Mutations in a nanobody modelled against a Microviridae DNA binding protein

The target was a DNA binding protein from unclassified Microviridae, possibly a single domain of it: MRTNIFSVYDSKALCYGVPFFMATVGAAVRAFQDVANDVNSVINRHPMDFVLYKIGEFDDEKGIVESLQPFISLGHGGDFVKPVSGVLKMTEGVK

The starting binder was a 114-residue nanobody (VHH): DVQLQESGGGLVQAGGSLRLSCAASGSISSFSYLGWWRQAPGKEREFVARIILGENIKLADSVKGRFTISIDSAENTLALQMNRLKPEDTAVYYCFADRSRSYWGQGTQVTVSS

The target site comprised helical residues V25, G26, V29, Q33, D79 and F80, strand residues R2, N4, K54, E57 and I72 to G75, and loop residues A23, T24, L68, P70, F71 and H76. Both chains were numbered sequentially, without an antibody numbering scheme. All structures and outcomes were predicted computationally, and none was measured.

At the start, the binder's CDR1 and CDR2 lay against the target's V25, V29, I72, L74 and F80, with a salt bridge from binder R50 to target D79. Framework W37 rested on target P70 and I72, while CDR3 reached a more polar area around target N4, K54 and E57. Every mutation was in the binder, and each candidate was built from and compared with the best design so far, called the incumbent.

The first candidate, L53G/S100T, made the modelled interface deteriorate sharply. In CDR2, L53 had rested against target V29, and in CDR3 the backbone of S100 had hydrogen-bonded to target N4. The variant could not be placed confidently on the target. Glycine removes a hydrophobic side chain and loosens the backbone, either of which could have mattered, but this pair did not separate the two mutations.

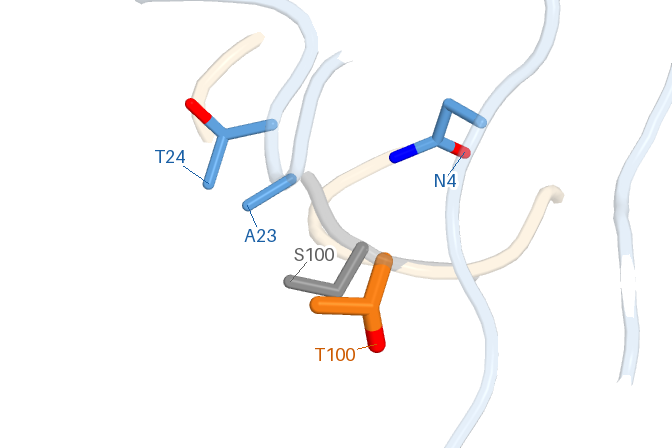
S100T is shown near target N4, A23 and T24, with the old side chain gray, the new one orange and target residues blue. Only one of the repeated predictions is pictured each time, with dashes for its possible hydrogen bonds; the text follows the consensus of the predictions, so the two can differ.

Y33F, in CDR1, also caused a large deterioration of the modelled interface. Tyrosine had packed against target I72 and L74, and phenylalanine kept both while adding V25. Elsewhere, binder W37 lost target P70, L53 lost V29, and S102 traded a hydrogen bond to E57 for one to K54, while binder K58 reached D79. The missing hydroxyl had no identified partner, so the local contacts did not explain so large an effect.

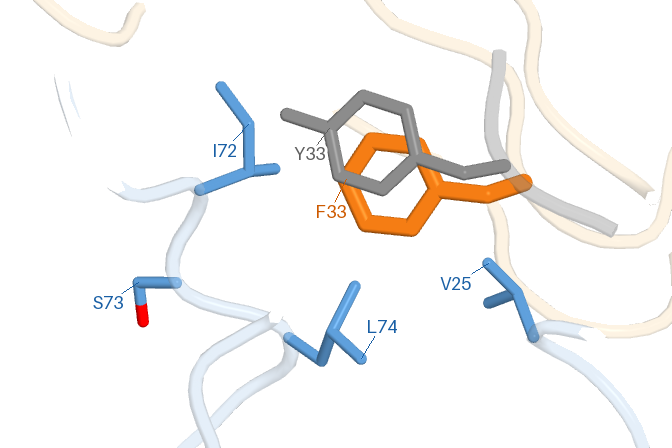
Y33F is shown with target V25, I72, S73 and L74.

With I52T/R99Q, the modelled interface deteriorated greatly. I52 in CDR2 had lain against target V29 and L74, while R99 in CDR3 had packed on target T24 and formed a main-chain hydrogen bond with V25. No reliable binding mode emerged. The smaller, more polar threonine was plausibly a poor match for two aliphatic partners, although R99Q may have contributed.

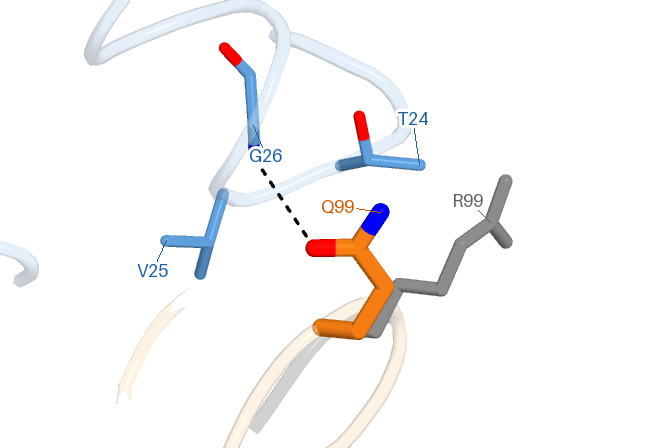
R99Q is shown with target T24, V25 and G26.

For I52D/D98W the modelled interface was again far worse, and the binder's placement was uncertain. D98 in CDR3 had packed against target V25 and K54 and formed a salt bridge with that lysine. The pair put a charge at a hydrophobic contact and a bulky ring where a charge had been paired, so either mutation could have been responsible.

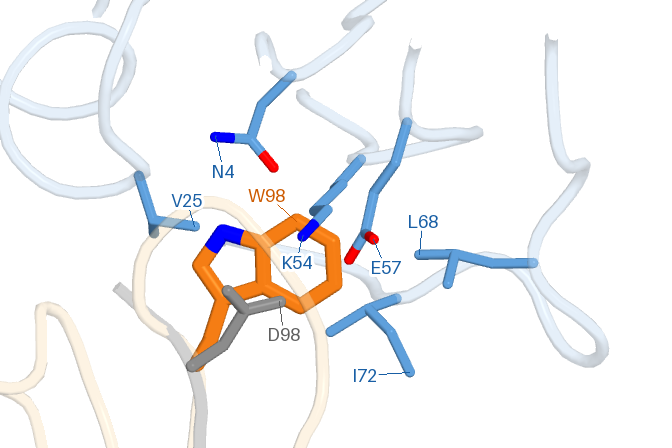
D98W is laid onto the earlier design's pose, near target N4, V25, K54 and E57.

N56V alone produced a steep deterioration of the modelled interface. This CDR2 asparagine had hydrogen-bonded to the backbone of target D79 and packed against F80. With valine, no dependable complex was predicted. Its branched side chain cannot donate a hydrogen bond, which suggested that hydrophobicity alone was insufficient beside F80.

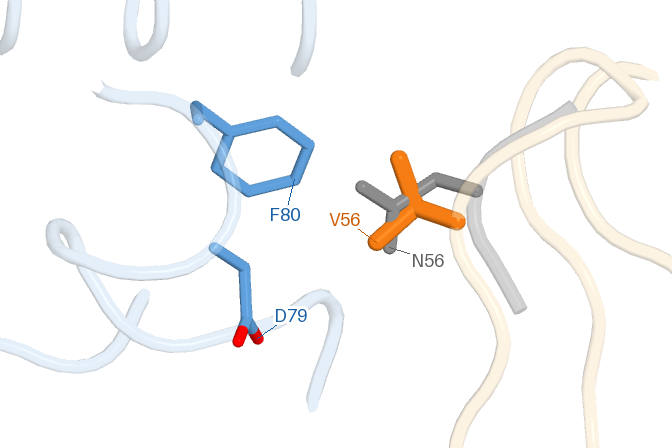
N56V is shown with target D79 and F80.

The modelled interface improved with N56R/S102A. R56 retained the bond to the target's D79 backbone and the packing on F80, and added a hydrogen bond to Q33, consistent with arginine's long reach and multiple donors. In CDR3, A102 gave up serine's side-chain bond to target E57 but kept the backbone bond. Neither mutation could be credited separately, and both were carried forward in the new incumbent.

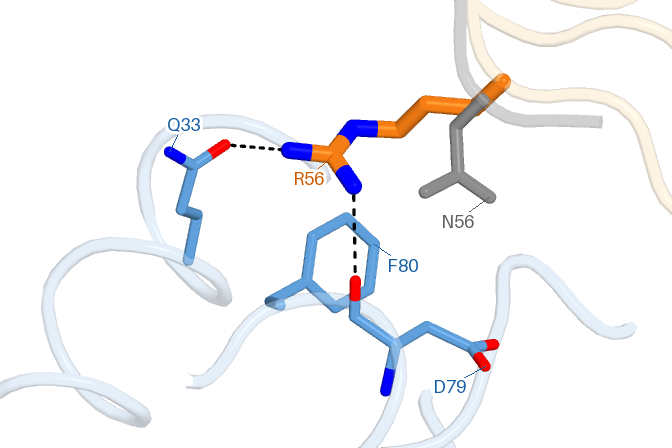
N56R is shown with target Q33, D79 and F80.

S29D/I52L improved the modelled interface further. Binder position 29, in CDR1, had no persistent target contact as either serine or aspartate. L52 packed against target V29 and L74 as isoleucine had, and the bond from binder R56 to target Q33 disappeared. Leucine's different branching may have fitted better, but the contacts did not account for the gain. This candidate became the incumbent.

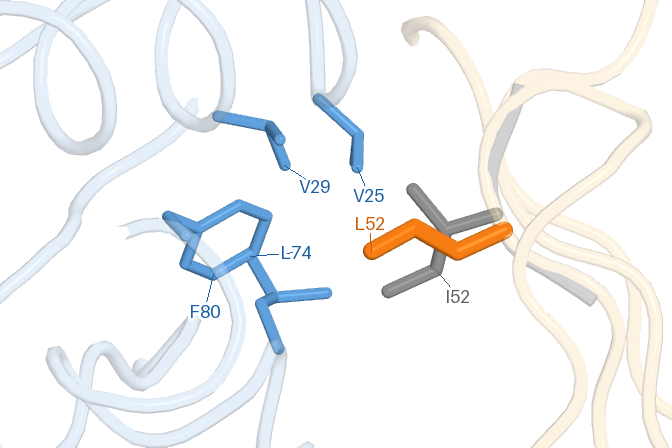
I52L is shown with target V25, V29, L74 and F80.

On introducing S32D in CDR1, the modelled interface improved. Serine had packed on target V25 and hydrogen-bonded to the G26 backbone. Aspartate kept both interactions and also packed against G26. These target residues lie at the start of a helix, where exposed backbone NH groups commonly favor a carboxylate, offering a likely explanation. S32D joined the incumbent.

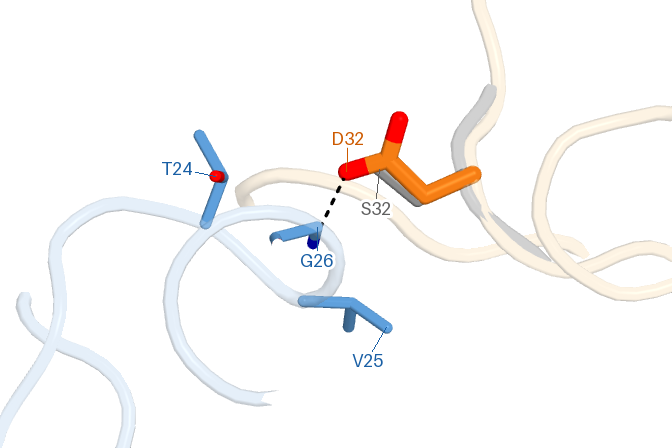
S32D is shown with target T24, V25 and G26.

S100Q left the modelled interface essentially unchanged. The hydrogen bond to target N4 came from the binder's backbone and survived the longer side chain, which found no additional partner. The incumbent kept its serine.

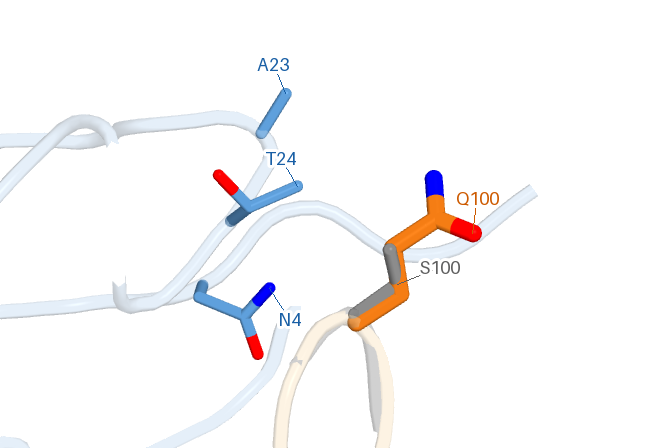
S100Q is shown with target N4, A23 and T24.

Under F96N, the modelled interface deteriorated. The CDR3 phenylalanine had packed against target I72, whereas asparagine made no lasting contact with the target. A small amide was presumably unable to replace the ring's nonpolar surface, and F96 was retained.

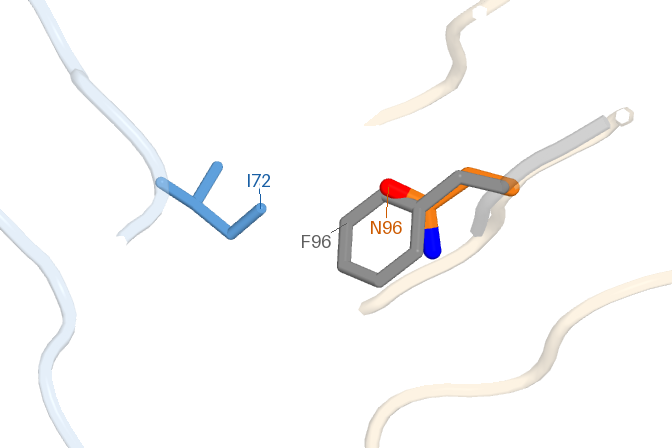
F96N is shown with target I72.

The candidate L53I/D98Q gave a poorer modelled interface. I53 only grazed target G26 and V29. Q98 still packed on target V25 and K54 and hydrogen-bonded to N4 and K54, but the salt bridge was gone. Nearby, binder S100 gained a bond to the target's A23 backbone, A102 lost its bond to E57, and R101 no longer lay against the like-charged R2. The new hydrogen bonds apparently did not compensate for the losses.

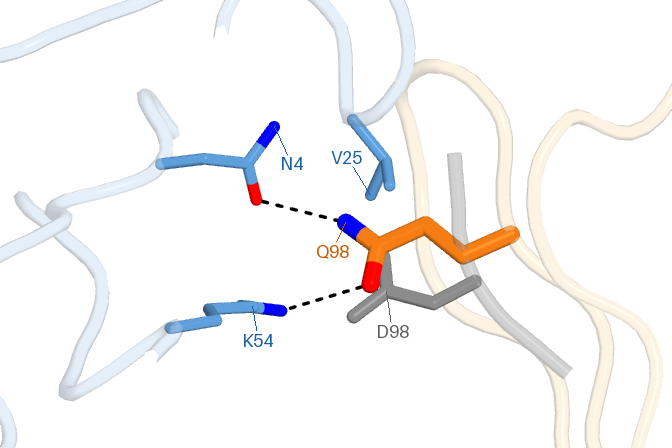
D98Q is shown with target N4, V25 and K54.

D32L led to a deterioration of the modelled interface. Leucine preserved the packing against target V25 but lost both the packing on G26 and the hydrogen bond to its backbone. Since serine and aspartate had each made that bond, the result supported a need for a polar group at the helix start.

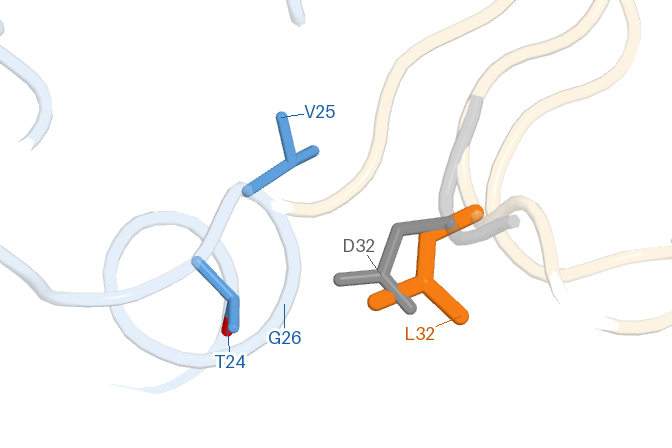
D32L is shown with target T24, V25 and G26.

A severe deterioration of the modelled interface followed L52W/D98S. The packing of L52 on target V29 and L74 and the salt bridge from D98 to target K54 gave way to a prediction with no trustworthy arrangement. Tryptophan may have been too large for its space, and serine could not pair charges with the lysine, but their effects were not resolved.

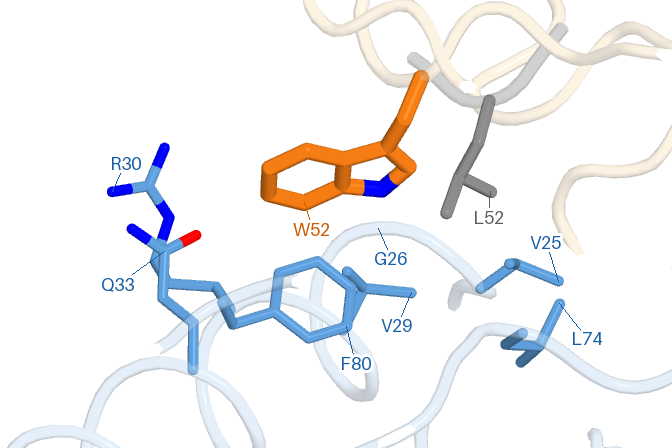
L52W is shown with target V25, V29, Q33, L74 and F80.

Y33R/L52R likewise made the modelled interface deteriorate drastically, leaving the binder without a well-supported position. The original residues had together covered target V29, I72 and L74. Two positive charges on this nonpolar patch would probably be costly to bury and might also repel each other.

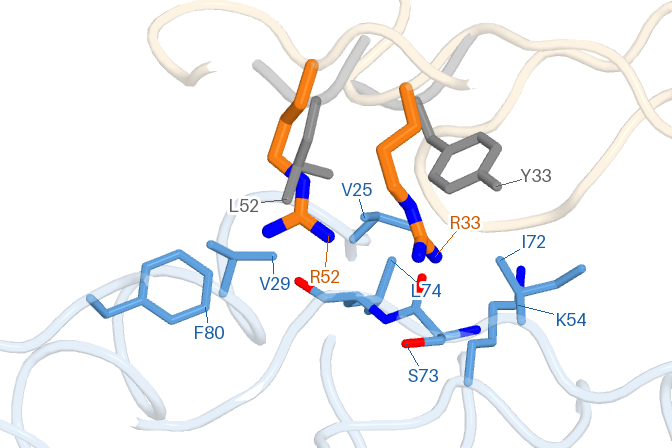
Y33R/L52R is laid onto the earlier design's pose, near target V29, K54, I72 and L74.

R99K/S100T made little difference to the modelled interface. K99 kept the packing on target T24 and the main-chain bond with V25, and T100 kept the backbone bond to N4. The tolerance of threonine here pointed toward L53G as the cause of the first candidate's deterioration, although the surrounding sequence had since changed. Neither mutation was adopted.

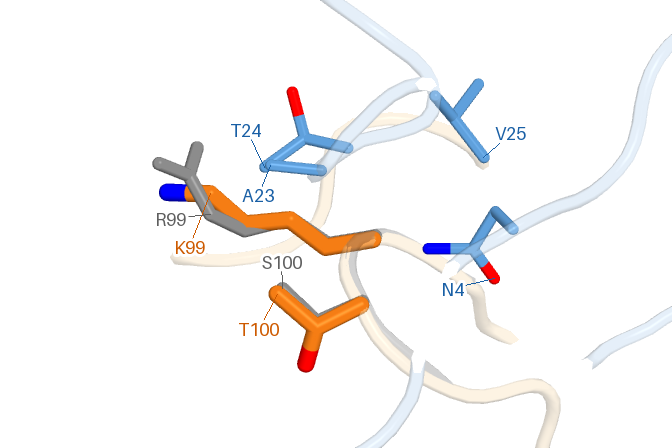
R99K/S100T is shown with target N4, A23, T24 and V25.

With L53I alone, the modelled interface held about level. Leucine's packing on target V29 became a marginal contact with G26 and V29, at no evident cost. This implicated D98Q in the deterioration seen with L53I/D98Q, probably through loss of the salt bridge to target K54. The incumbent remained as it was.

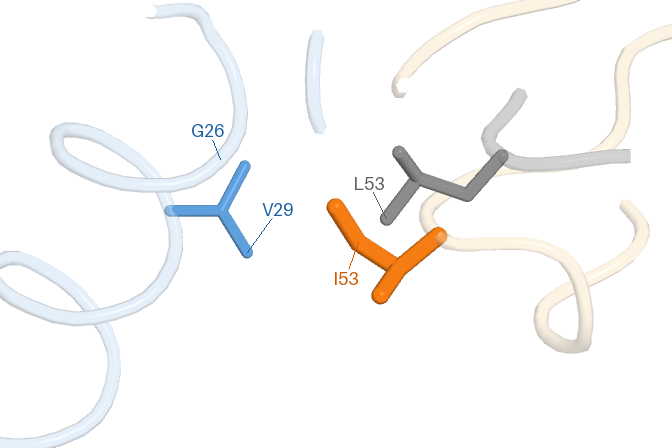
L53I is shown with target G26 and V29.

The modelled interface deteriorated with L52I/R56N, which restored two starting residues. I52 still packed on target V29 and L74, but N56 only brushed D79 and F80, where arginine had supplied a hydrogen bond and packing. Binder K58 gained a salt bridge to target D79, evidently without making up the difference. The result supported keeping L52 and R56 together but did not apportion their value.

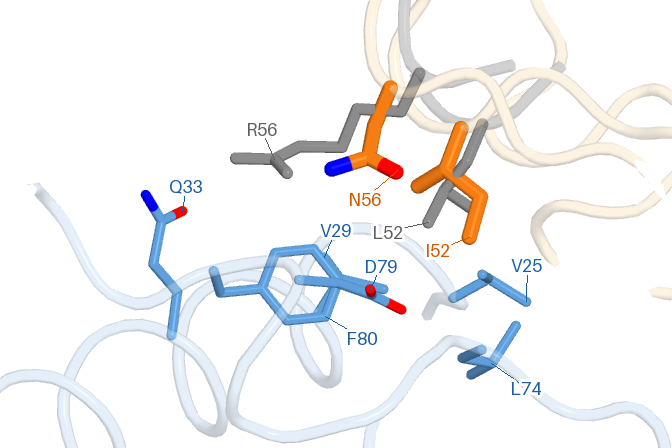
L52I/R56N is shown with target V29, L74, D79 and F80.

Y33I/S100N resulted in a deterioration of the modelled interface. I33 packed on target V25, I72 and L74, and N100 hydrogen-bonded to N4 and the A23 backbone. Binder R50 and R56 gained bonds to the target's L74 backbone and Q33, respectively, and L53 reached G26. However, binder D32 lost its bond and packing with target G26, and W37 lost P70. The latter loss had also accompanied Y33F, hinting that tyrosine helped to seat the binder, though S100N was not tested alone.

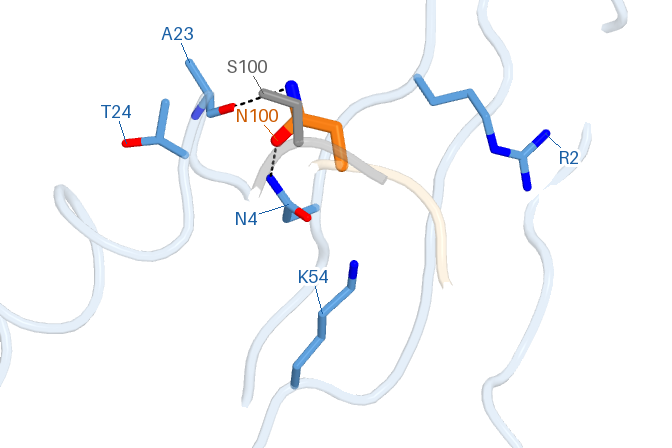
S100N is shown with target R2, N4, A23, T24 and K54.

The best design overall carried S29D/S32D/I52L/N56R/S102A, and its modelled interface was confidently predicted and greatly improved over the start: DVQLQESGGGLVQAGGSLRLSCAASGSIDSFDYLGWWRQAPGKEREFVARILLGERIKLADSVKGRFTISIDSAENTLALQMNRLKPEDTAVYYCFADRSRAYWGQGTQVTVSS

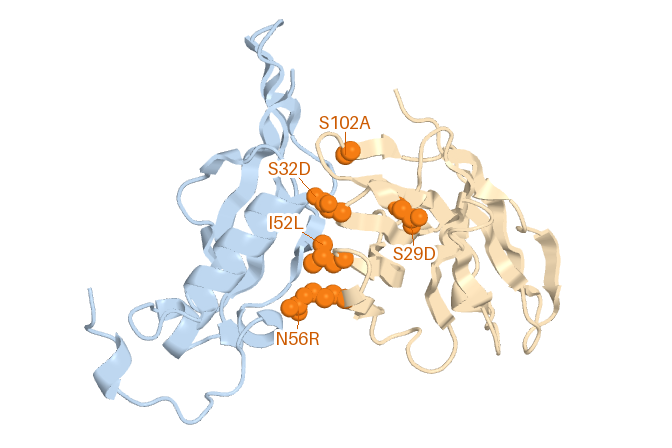
The whole final complex is shown with the target pale blue, the binder pale orange and side chains that differ from the start as orange spheres.

Taken together, the predictions favored nonpolar cover for target V29, P70, I72 and L74, supplied by binder Y33, W37, L52, L53, F96 and framework W104. Position 33 fared best as tyrosine, position 96 preferred phenylalanine to asparagine, and position 53 accepted leucine or isoleucine. Position 52 appeared to suit a medium-sized aliphatic residue. Every polar, charged or aromatic replacement there fared much worse, though always alongside a second mutation.

Around this patch, the predictions favored aspartate at binder position 32 for the target's G26 backbone, aspartate at 98 for K54, and a long hydrogen-bond donor such as arginine at 56 for the D79 backbone and F80. Binder positions 99, 100 and 102 hydrogen-bonded through their backbones and accommodated the modest changes found in K99, Q100 or T100, and A102. The changes to avoid, on these predictions, were hydrophobic replacements at 32 or 56, loss of the charge at 98, removal of Y33 or F96, and probably glycine at 53 or charged residues against the nonpolar patch.